# Reading a minibinder's interface with a CENP-V/GFA domain

The starting design was a 63-residue, three-helix minibinder that lay with its first helix against the target, a CENP-V/GFA domain-containing protein.

Target sequence: MLEMSHVGSCLCNQVKFSVTNEINTVYHCHCSLCRKQTGTGANAATLVNKDKFEWLSGLELVRTYKKETGFTSSFCSQCGSPVPNLVGTTDFMWIPLGLLDKDIVVLKKLNFCIVSKSNWVNTVDADESYDELPTLNELNILFD

Starting binder: NPELTPEEQQAFQLDLQELALYAQFGVPPARRQALVDYMRDRYVNNAGLSEEELQAEVERALQ

Folding the sequences together gives this model.
């Protein structure tokens, strides 16, 4: 049902996507890769199963940068917005919350990689904070 | 991998996914190496995987 869908778009509106799942758990990740990917003090995002994710338009504009360490960052080649990105070989799709067209109902807030937080960033009020990253099993439980 | 039991193969695949997750979220190199070292002990030293096979699968998971 489209009424259960969350739609997002890049800055130029050419790349569009949908998530056909509730988005109620969100996180801020403070690791250096997340900061450099977004150009901000933390990556404000959620994870969804890739089976609930669909590109609606503009996939031909999506480019992916890959570091030799295996980190990948997808972005709109027209406007530069970071866009959803498959998380390695997992079943998770990374969704930057700032691209969502409408507000969501947040029920659980998390901090990841809090030990890497920049000194100029205020800590986000969260239900749980992790020094680094939760395990894959914990992520599966948190973002089912 | 035919040299691991089905249970070992499943665990190995989950560990490979964990390794890929670490690469995406900037987990420190020491923690990544610790996972690889754990996998070597579990699957090479104490099961039927060769070192060459471990290295190939780790490389493939990070592509």
């Amino acid at each position: 049902m489209l009424e259960m869908s969350h739609v997002g778009s890049c800055l130029c509106n050419q790349v569009k996507f949908s998530v056909t799942n509730e988005i109620n758990t969100v996180y801020h990740c403070h690791c250096s890769l997340c900061r450099k990917q977004t150009g901000t003090g933390a990556n404000a995002a959620t994870l969804v199963n890739k089976d609930k994710f669909e590109w609606l338009s503009g996939l031909e504009l999506v480019r992916t940068y890959k570091k030799e360490t295996g980190f990948t960052s997808s972005f709109c080649s027209q406007c530069g917005s970071p866009v959803p990105n498959l998380v390695g070989t997992t079943d998770f799709m990374w969704i930057p919350l700032g691209l969502l067209d409408k507000d969501i109902v947040v029920l659980k807030k998390l901090n990841f990689c809090i030990v890497s937080k920049s000194n100029w960033v205020n800590t986000v009020d969260a239900d749980e904070s992790y020094d680094e990253l939760p395990t894959l099993n914990e992520l599966n439980i948190l973002f089912d | 991998n035919p040299e691991l039991t089905p249970e070992e193969q499943q665990a190995f695949q989950l560990d490979l996914q964990e390794l890929a997750l670490y690469a995406q979220f900037g987990v420190p190199p020491a923690r990544r190496q610790a996972l690889v070292d754990y996998m070597r002990d579990r699957y090479v030293n104490n099961a039927g995987l060769s070192e060459e096979e471990l290295q190939a699968e780790v490389e493939r998971a990070l592509q």

Every structure here was predicted, and every effect on binding was computed from those structures rather than measured.

Along helix 1, binder Leu21 rested against target Leu133, Leu136 and Leu139, while binder Phe25 met target Tyr27, Cys29 and Leu133. Beside these greasy contacts, binder Glu18 hydrogen-bonded to the backbone of target Leu136, and binder Gln24 to target Thr72. A short loop led into helix 2, where binder Arg31 formed a salt bridge with target Glu132.

At each step, a script made one or more swaps in the current lead, meaning the best binder so far.

## Helix 1 and the scaffold behind it

Step 1 assessed Glu59→Arg, and its predicted binding was on par with that of the starting design. Neither side chain at this helix 3 position kept up any contact with the target, which may be why reversing the charge mattered so little. The starting design remained the current lead.

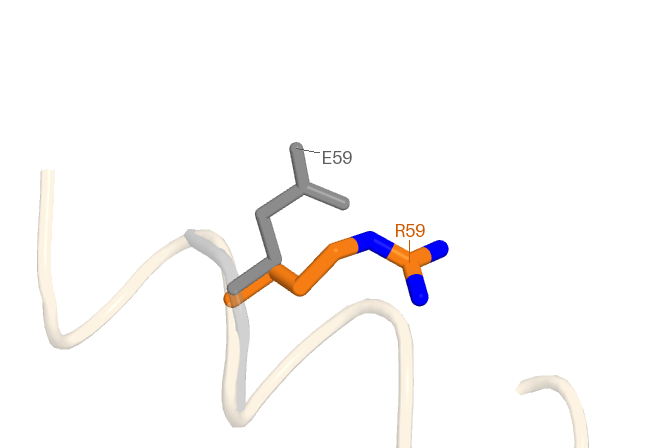
Glu59→Arg, with the old side chain in gray and the new one in orange; target residues, blue in the close-ups, are too distant to appear here. In every panel, a dashed line is a polar contact in that particular model; the discussion ignores those that don't recur across predictions.

Step 2 combined Ala20→Ser, Phe25→Arg and Arg31→Gln, and the variant was predicted to bind far worse. It had no reliable placement on the target, so its new contacts were unknown. Plausibly, a charge suited the phenylalanine's largely nonpolar surroundings poorly, and glutamine could not replace the salt bridge to target Glu132. The swaps could not be judged separately, and none was kept.

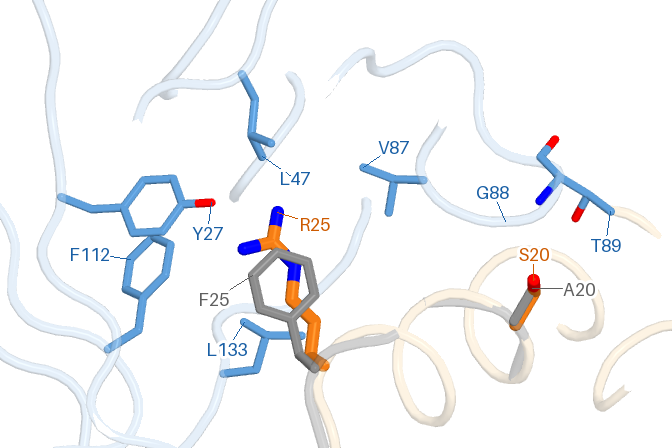
Phe25→Arg and Ala20→Ser, overlaid on the earlier design's pose near target Tyr27, Gly88, Thr89 and Leu133.

Built into the current lead in step 3, Glu3→Asn and Leu14→Phe tightened modelled binding. On helix 1, Leu14 had only grazed target Leu136, whereas the larger phenylalanine settled against both Leu136 and Asn137. Binder position 3, in the opening loop, had no lasting target contact before or after. The ring's broader cover of the target helix was thus the likelier cause, though it was not tested alone. Both swaps were carried forward.

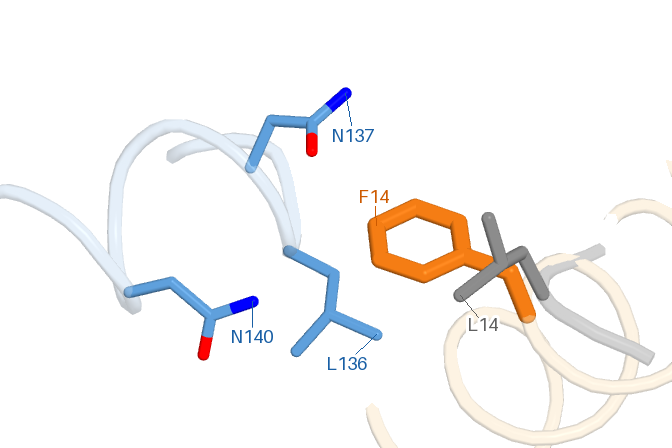
Leu14→Phe beside target Leu136, Asn137 and Asn140.

After Ala20→Ser and Gln24→Tyr in step 4, predicted affinity was about the same. Binder Ser20 kept alanine's contact with target Gly88 and added hydrogen bonds to the backbone and side chain of target Thr89. Binder Tyr24 stayed against target Val87 and found a hydrogen bond to Asn85, but gave up glutamine's bonds to Thr72 and its contact with Phe71. Binder Ala23 also came away from target Gly70. Gains and losses may have cancelled, and the current lead stayed as it was.

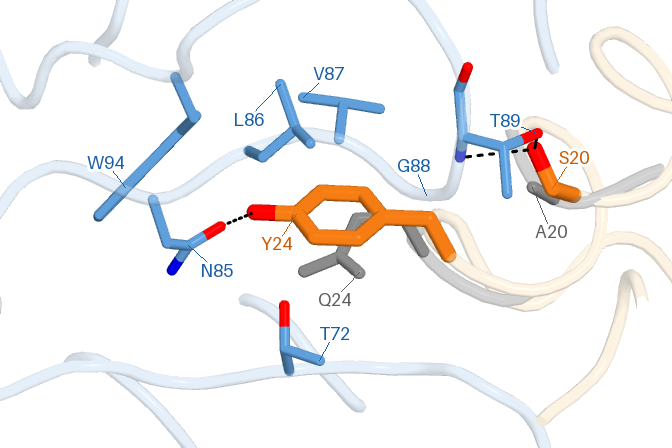
Gln24→Tyr and Ala20→Ser among target Thr72, Asn85, Val87, Gly88 and Thr89.

Per the model, Val58→Ile in step 5 probably boosted affinity. This helix 3 position made no persistent contact with the target in either form, so the contacts did not explain the gain. The extra carbon might have improved the binder's own packing, but that is a guess. Ile58 joined the current lead.

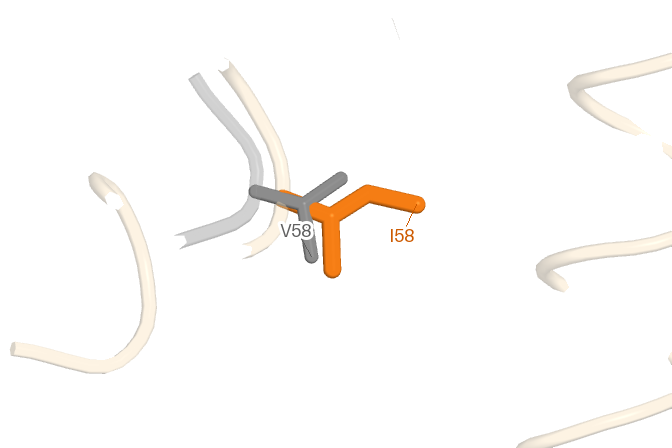
Val58→Ile, with no target residue near enough to draw.

## The loop and the flanks of the interface

Step 6 put Arg31→Lys to the test, and its computed binding was weaker than the current lead's. Lysine preserved the salt bridge to target Glu132 but lost the hydrogen bond to the backbone of target Leu133. Arginine's broad, branched tip can engage an acid and a backbone carbonyl together, and lysine's compact amine apparently could not do so here. Arg31 stayed.

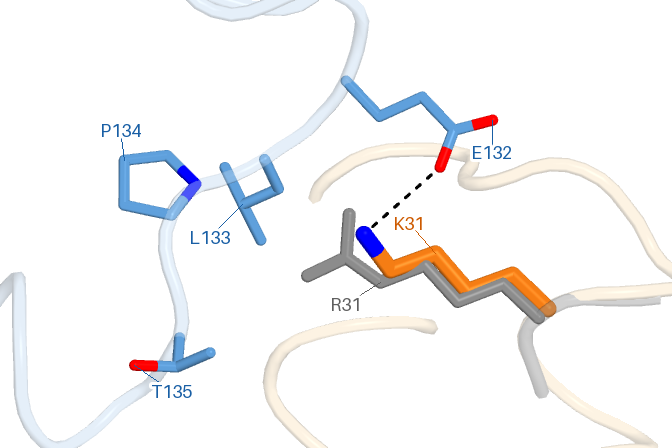
Arg31→Lys next to target Glu132, Leu133, Pro134 and Thr135.

The story with Phe14→Arg and Pro28→Asp, in step 7, was that the variant was expected to bind worse. Binder Arg14 only brushed target Leu136, giving up the ring's fit against Leu136 and Asn137. In the binder's loop, Pro28 had leaned on target Glu132, and aspartate now put a negative charge beside that acid. Lost packing, repulsion or both could have been responsible, and the pair was dropped.

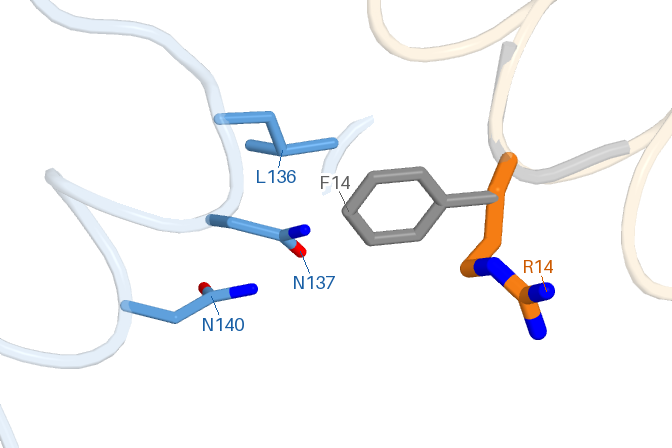
Phe14→Arg with target Leu136, Asn137 and Asn140.

Introduced together in step 8, Gly26→Ser, Asn46→Arg and Glu59→Arg strengthened predicted binding. Gly26, in the loop after helix 1, had hardly reached target Cys31 and Leu33. Serine nestled against both and hydrogen-bonded to target Ser32. Binder positions 46 and 59, on helices 2 and 3, held no stable target contact before or after, and Glu59→Arg alone had made little difference in step 1. That pointed to the serine without proving its role. All three swaps entered the current lead.

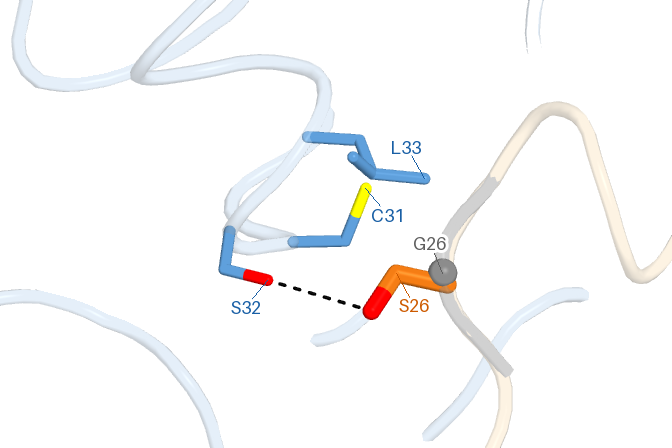
Gly26→Ser alongside target Cys31, Ser32 and Leu33.

## Around the target's Thr89 loop

After step 9's Leu16→Ile, Leu21→Tyr and Ala23→Val, computed affinity was far lower. No trustworthy pose emerged, leaving only the old contacts as clues. Binder Leu21 had sat among target Leu133, Leu136 and Leu139, where a bulkier ring with a hydroxyl may have fitted badly. Binder Ala23 had lain against target Gly70, perhaps with no room for valine, while binder Leu16 had merely skimmed target Thr89. No single swap could be blamed, and all were discarded.

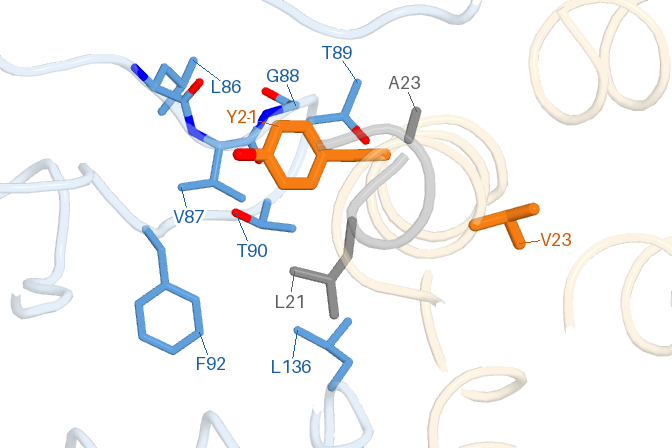
Leu21→Tyr and Ala23→Val, overlaid on the earlier design's pose near target Leu86 through Thr90, Phe92 and Leu136.

According to the model, Ala61→Val in step 10 probably left affinity about unchanged. Near the end of helix 3, valine turned alanine's glancing touch on target Thr89 into proper packing. So small an addition at the rim seemed to count for little, and the current lead kept Ala61.

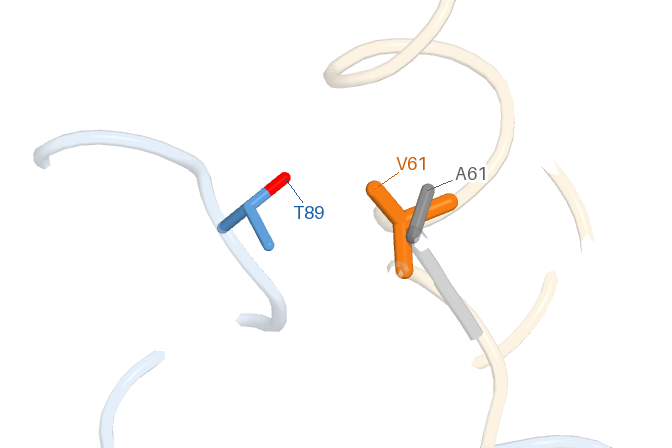
Ala61→Val beside target Thr89.

## The face of helix 1 and its neighbours

The variant assessed in step 11 was Glu18→Asp, and its predicted binding was far weaker than the current lead's. Like glutamate, aspartate lay against target Leu136 and hydrogen-bonded to its backbone, so the contacts offered no explanation. One possibility is that a side chain shorter by one carbon could keep that bond only with poorer geometry. Glu18 was retained.

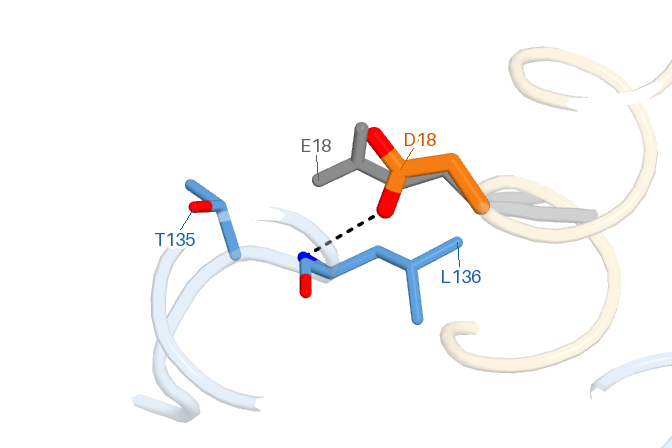
Glu18→Asp near target Thr135 and Leu136.

As for Gln24→Leu with Phe25→Met in step 12, that variant was modelled to bind far worse. Its position on the target was uncertain. Leucine's side chain could not have made glutamine's hydrogen bonds to target Thr72. Flexible methionine may also have been a poor substitute for the flat ring of binder Phe25, which in the current lead touched target Cys31 and Cys34 as well as Tyr27, Cys29 and Leu133. Neither swap was kept.

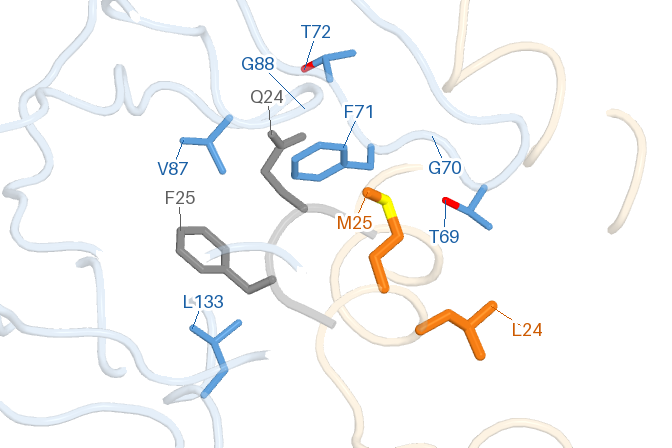
Gln24→Leu and Phe25→Met, overlaid on the earlier design's pose near target Phe71, Thr72, Val87 and Leu133.

Engineered into the current lead in step 13, Phe14→Leu, Gln24→Asn and Ser26→Glu loosened predicted binding. Binder Leu14 again scarcely reached target Leu136. The shorter Asn24 kept its hold on target Val87 and the Thr72 backbone, but lost Phe71 and the Thr72 side chain. Binder Glu26 hydrogen-bonded to target Ser32 and Ser116 and stayed against Cys31, while leaving Leu33. The new polar contacts apparently did not make up for the losses, and the variant was set aside.

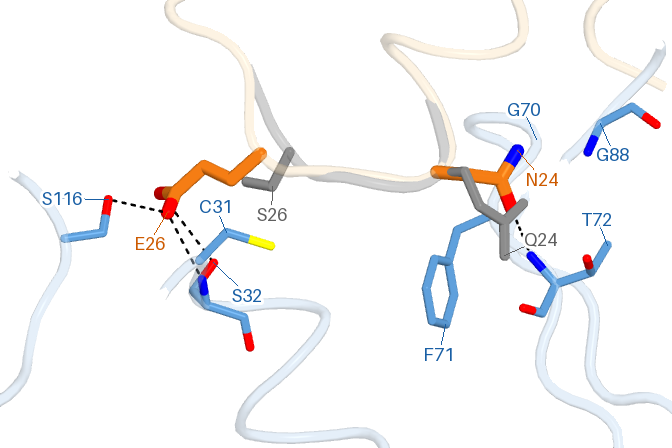
Gln24→Asn and Ser26→Glu with target Cys31, Ser32, Phe71, Thr72 and Ser116.

Following Glu18→Val, Phe25→Met and Pro28→Lys in step 14, expected affinity was much lower. The binder could not be placed with any certainty. Valine had no side-chain oxygen to bond with the backbone of target Leu136, and methionine again removed the binder's ring at position 25. Lysine might in principle have suited target Glu132, but any such benefit was hidden. The current lead was unchanged.

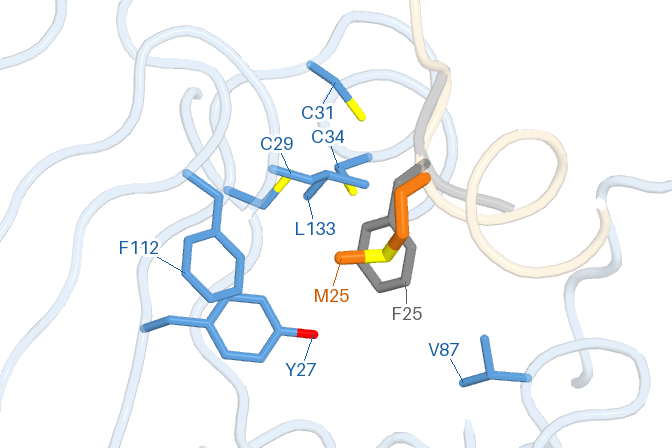
Phe25→Met among target Tyr27, Cys29, Cys31, Cys34 and Leu133.

## Along the target's stretch from Glu132 to Leu136

By the model's account, Arg31→Leu in step 15 probably lowered affinity a great deal. Leucine made no sustained contact with the target, losing both the salt bridge to Glu132 and the bond to the Leu133 backbone. Lysine, which kept the salt bridge, had suffered less in step 6, suggesting that each interaction contributed. Arginine again stayed in place.

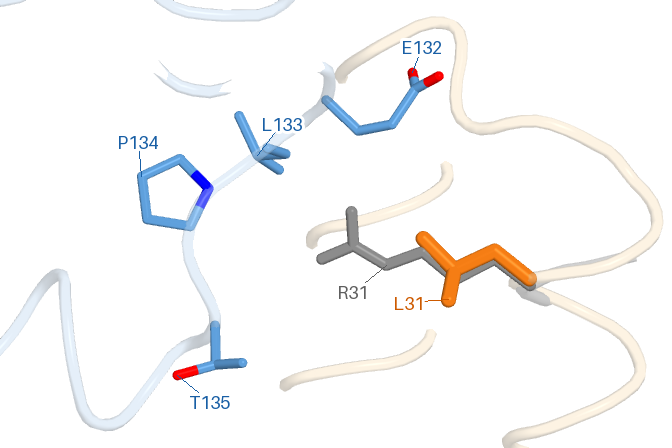
Arg31→Leu opposite target Glu132, Leu133, Pro134 and Thr135.

Step 16 examined Phe25→Ile alone, and its modelled binding was far weaker than the current lead's. Isoleucine still touched target Cys31 and Leu133 but no longer reached Tyr27, Cys29 or Cys34. With this position isolated, being hydrophobic was evidently not enough: the site seemed to need the ring's reach and flat face. The swap was rejected.

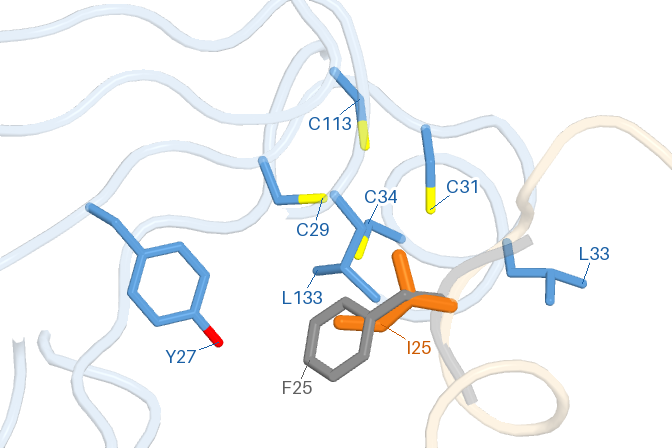
Phe25→Ile with target Tyr27, Cys29, Cys31, Cys34 and Leu133.

In step 17, the upshot of Gln17→Asn and Glu18→Lys was a variant predicted to bind far worse. Binder Gln17, originally against target Leu136, by now rested on target Thr89 and Thr90 and bonded to the Thr89 backbone. Asparagine bonded to that threonine's side chain instead and packed only against Thr90. Binder Lys18 still touched target Leu136 but lost the backbone hydrogen bond, which makes sense if glutamate had been the acceptor, a role a charged amine cannot fill. Farther off, binder Val27 and Arg31 both lost their hold on target Leu133, suggesting a wider shift. Neither swap was adopted.

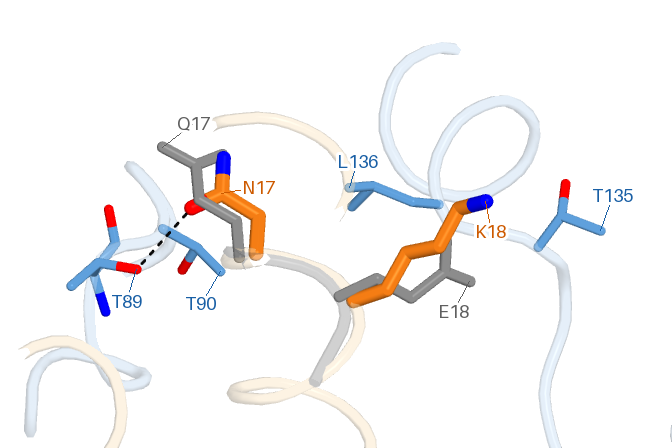
Gln17→Asn and Glu18→Lys near target Thr89, Thr90, Thr135 and Leu136.

## The whole interface

The best design was the one from step 8, carrying Glu3→Asn, Leu14→Phe, Gly26→Ser, Asn46→Arg, Val58→Ile and Glu59→Arg. It was predicted to bind far better than the start, with a confidently modelled interface.

Final binder: NPNLTPEEQQAFQFDLQELALYAQFSVPPARRQALVDYMRDRYVNRAGLSEEELQAEIRRALQ

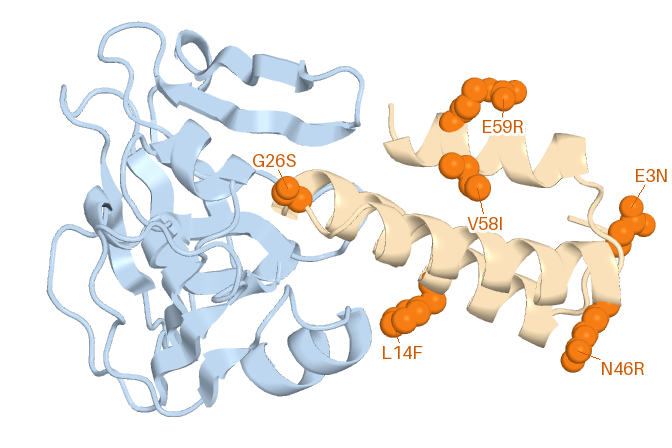
The final complex, with the target in pale blue, the binder in pale orange and side chains that differ from the start as orange spheres.

The predictions favored a binder with a nonpolar centre on helix 1: phenylalanine at position 25 against target Tyr27, Leu133 and the nearby cysteines, and leucine at 21 among the target's leucines. At the edges, they leaned toward phenylalanine at binder position 14, covering target Leu136 and Asn137, and a small hydrogen-bonding serine at 26. The evidence for positions 14, 21 and 26 came only from combined swaps.

Around that centre, they favored polar side chains with enough reach to bond to the target's backbone: binder Glu18 to target Leu136, binder Arg31 to target Leu133 alongside its salt bridge, and, less certainly, binder Gln24 to target Thr72, since tyrosine was tolerated there together with Ser20. Away from the interface, isoleucine was preferred at binder position 58 for reasons that remained unclear.

The clearest things to avoid were shortening the binder's Glu18, replacing its Arg31 and removing its Phe25 ring, even through swaps that looked conservative. Combined swaps also cautioned against extra bulk at binder positions 21 and 23, a positive charge at 14 or 18, and an acid at 28 facing target Glu132.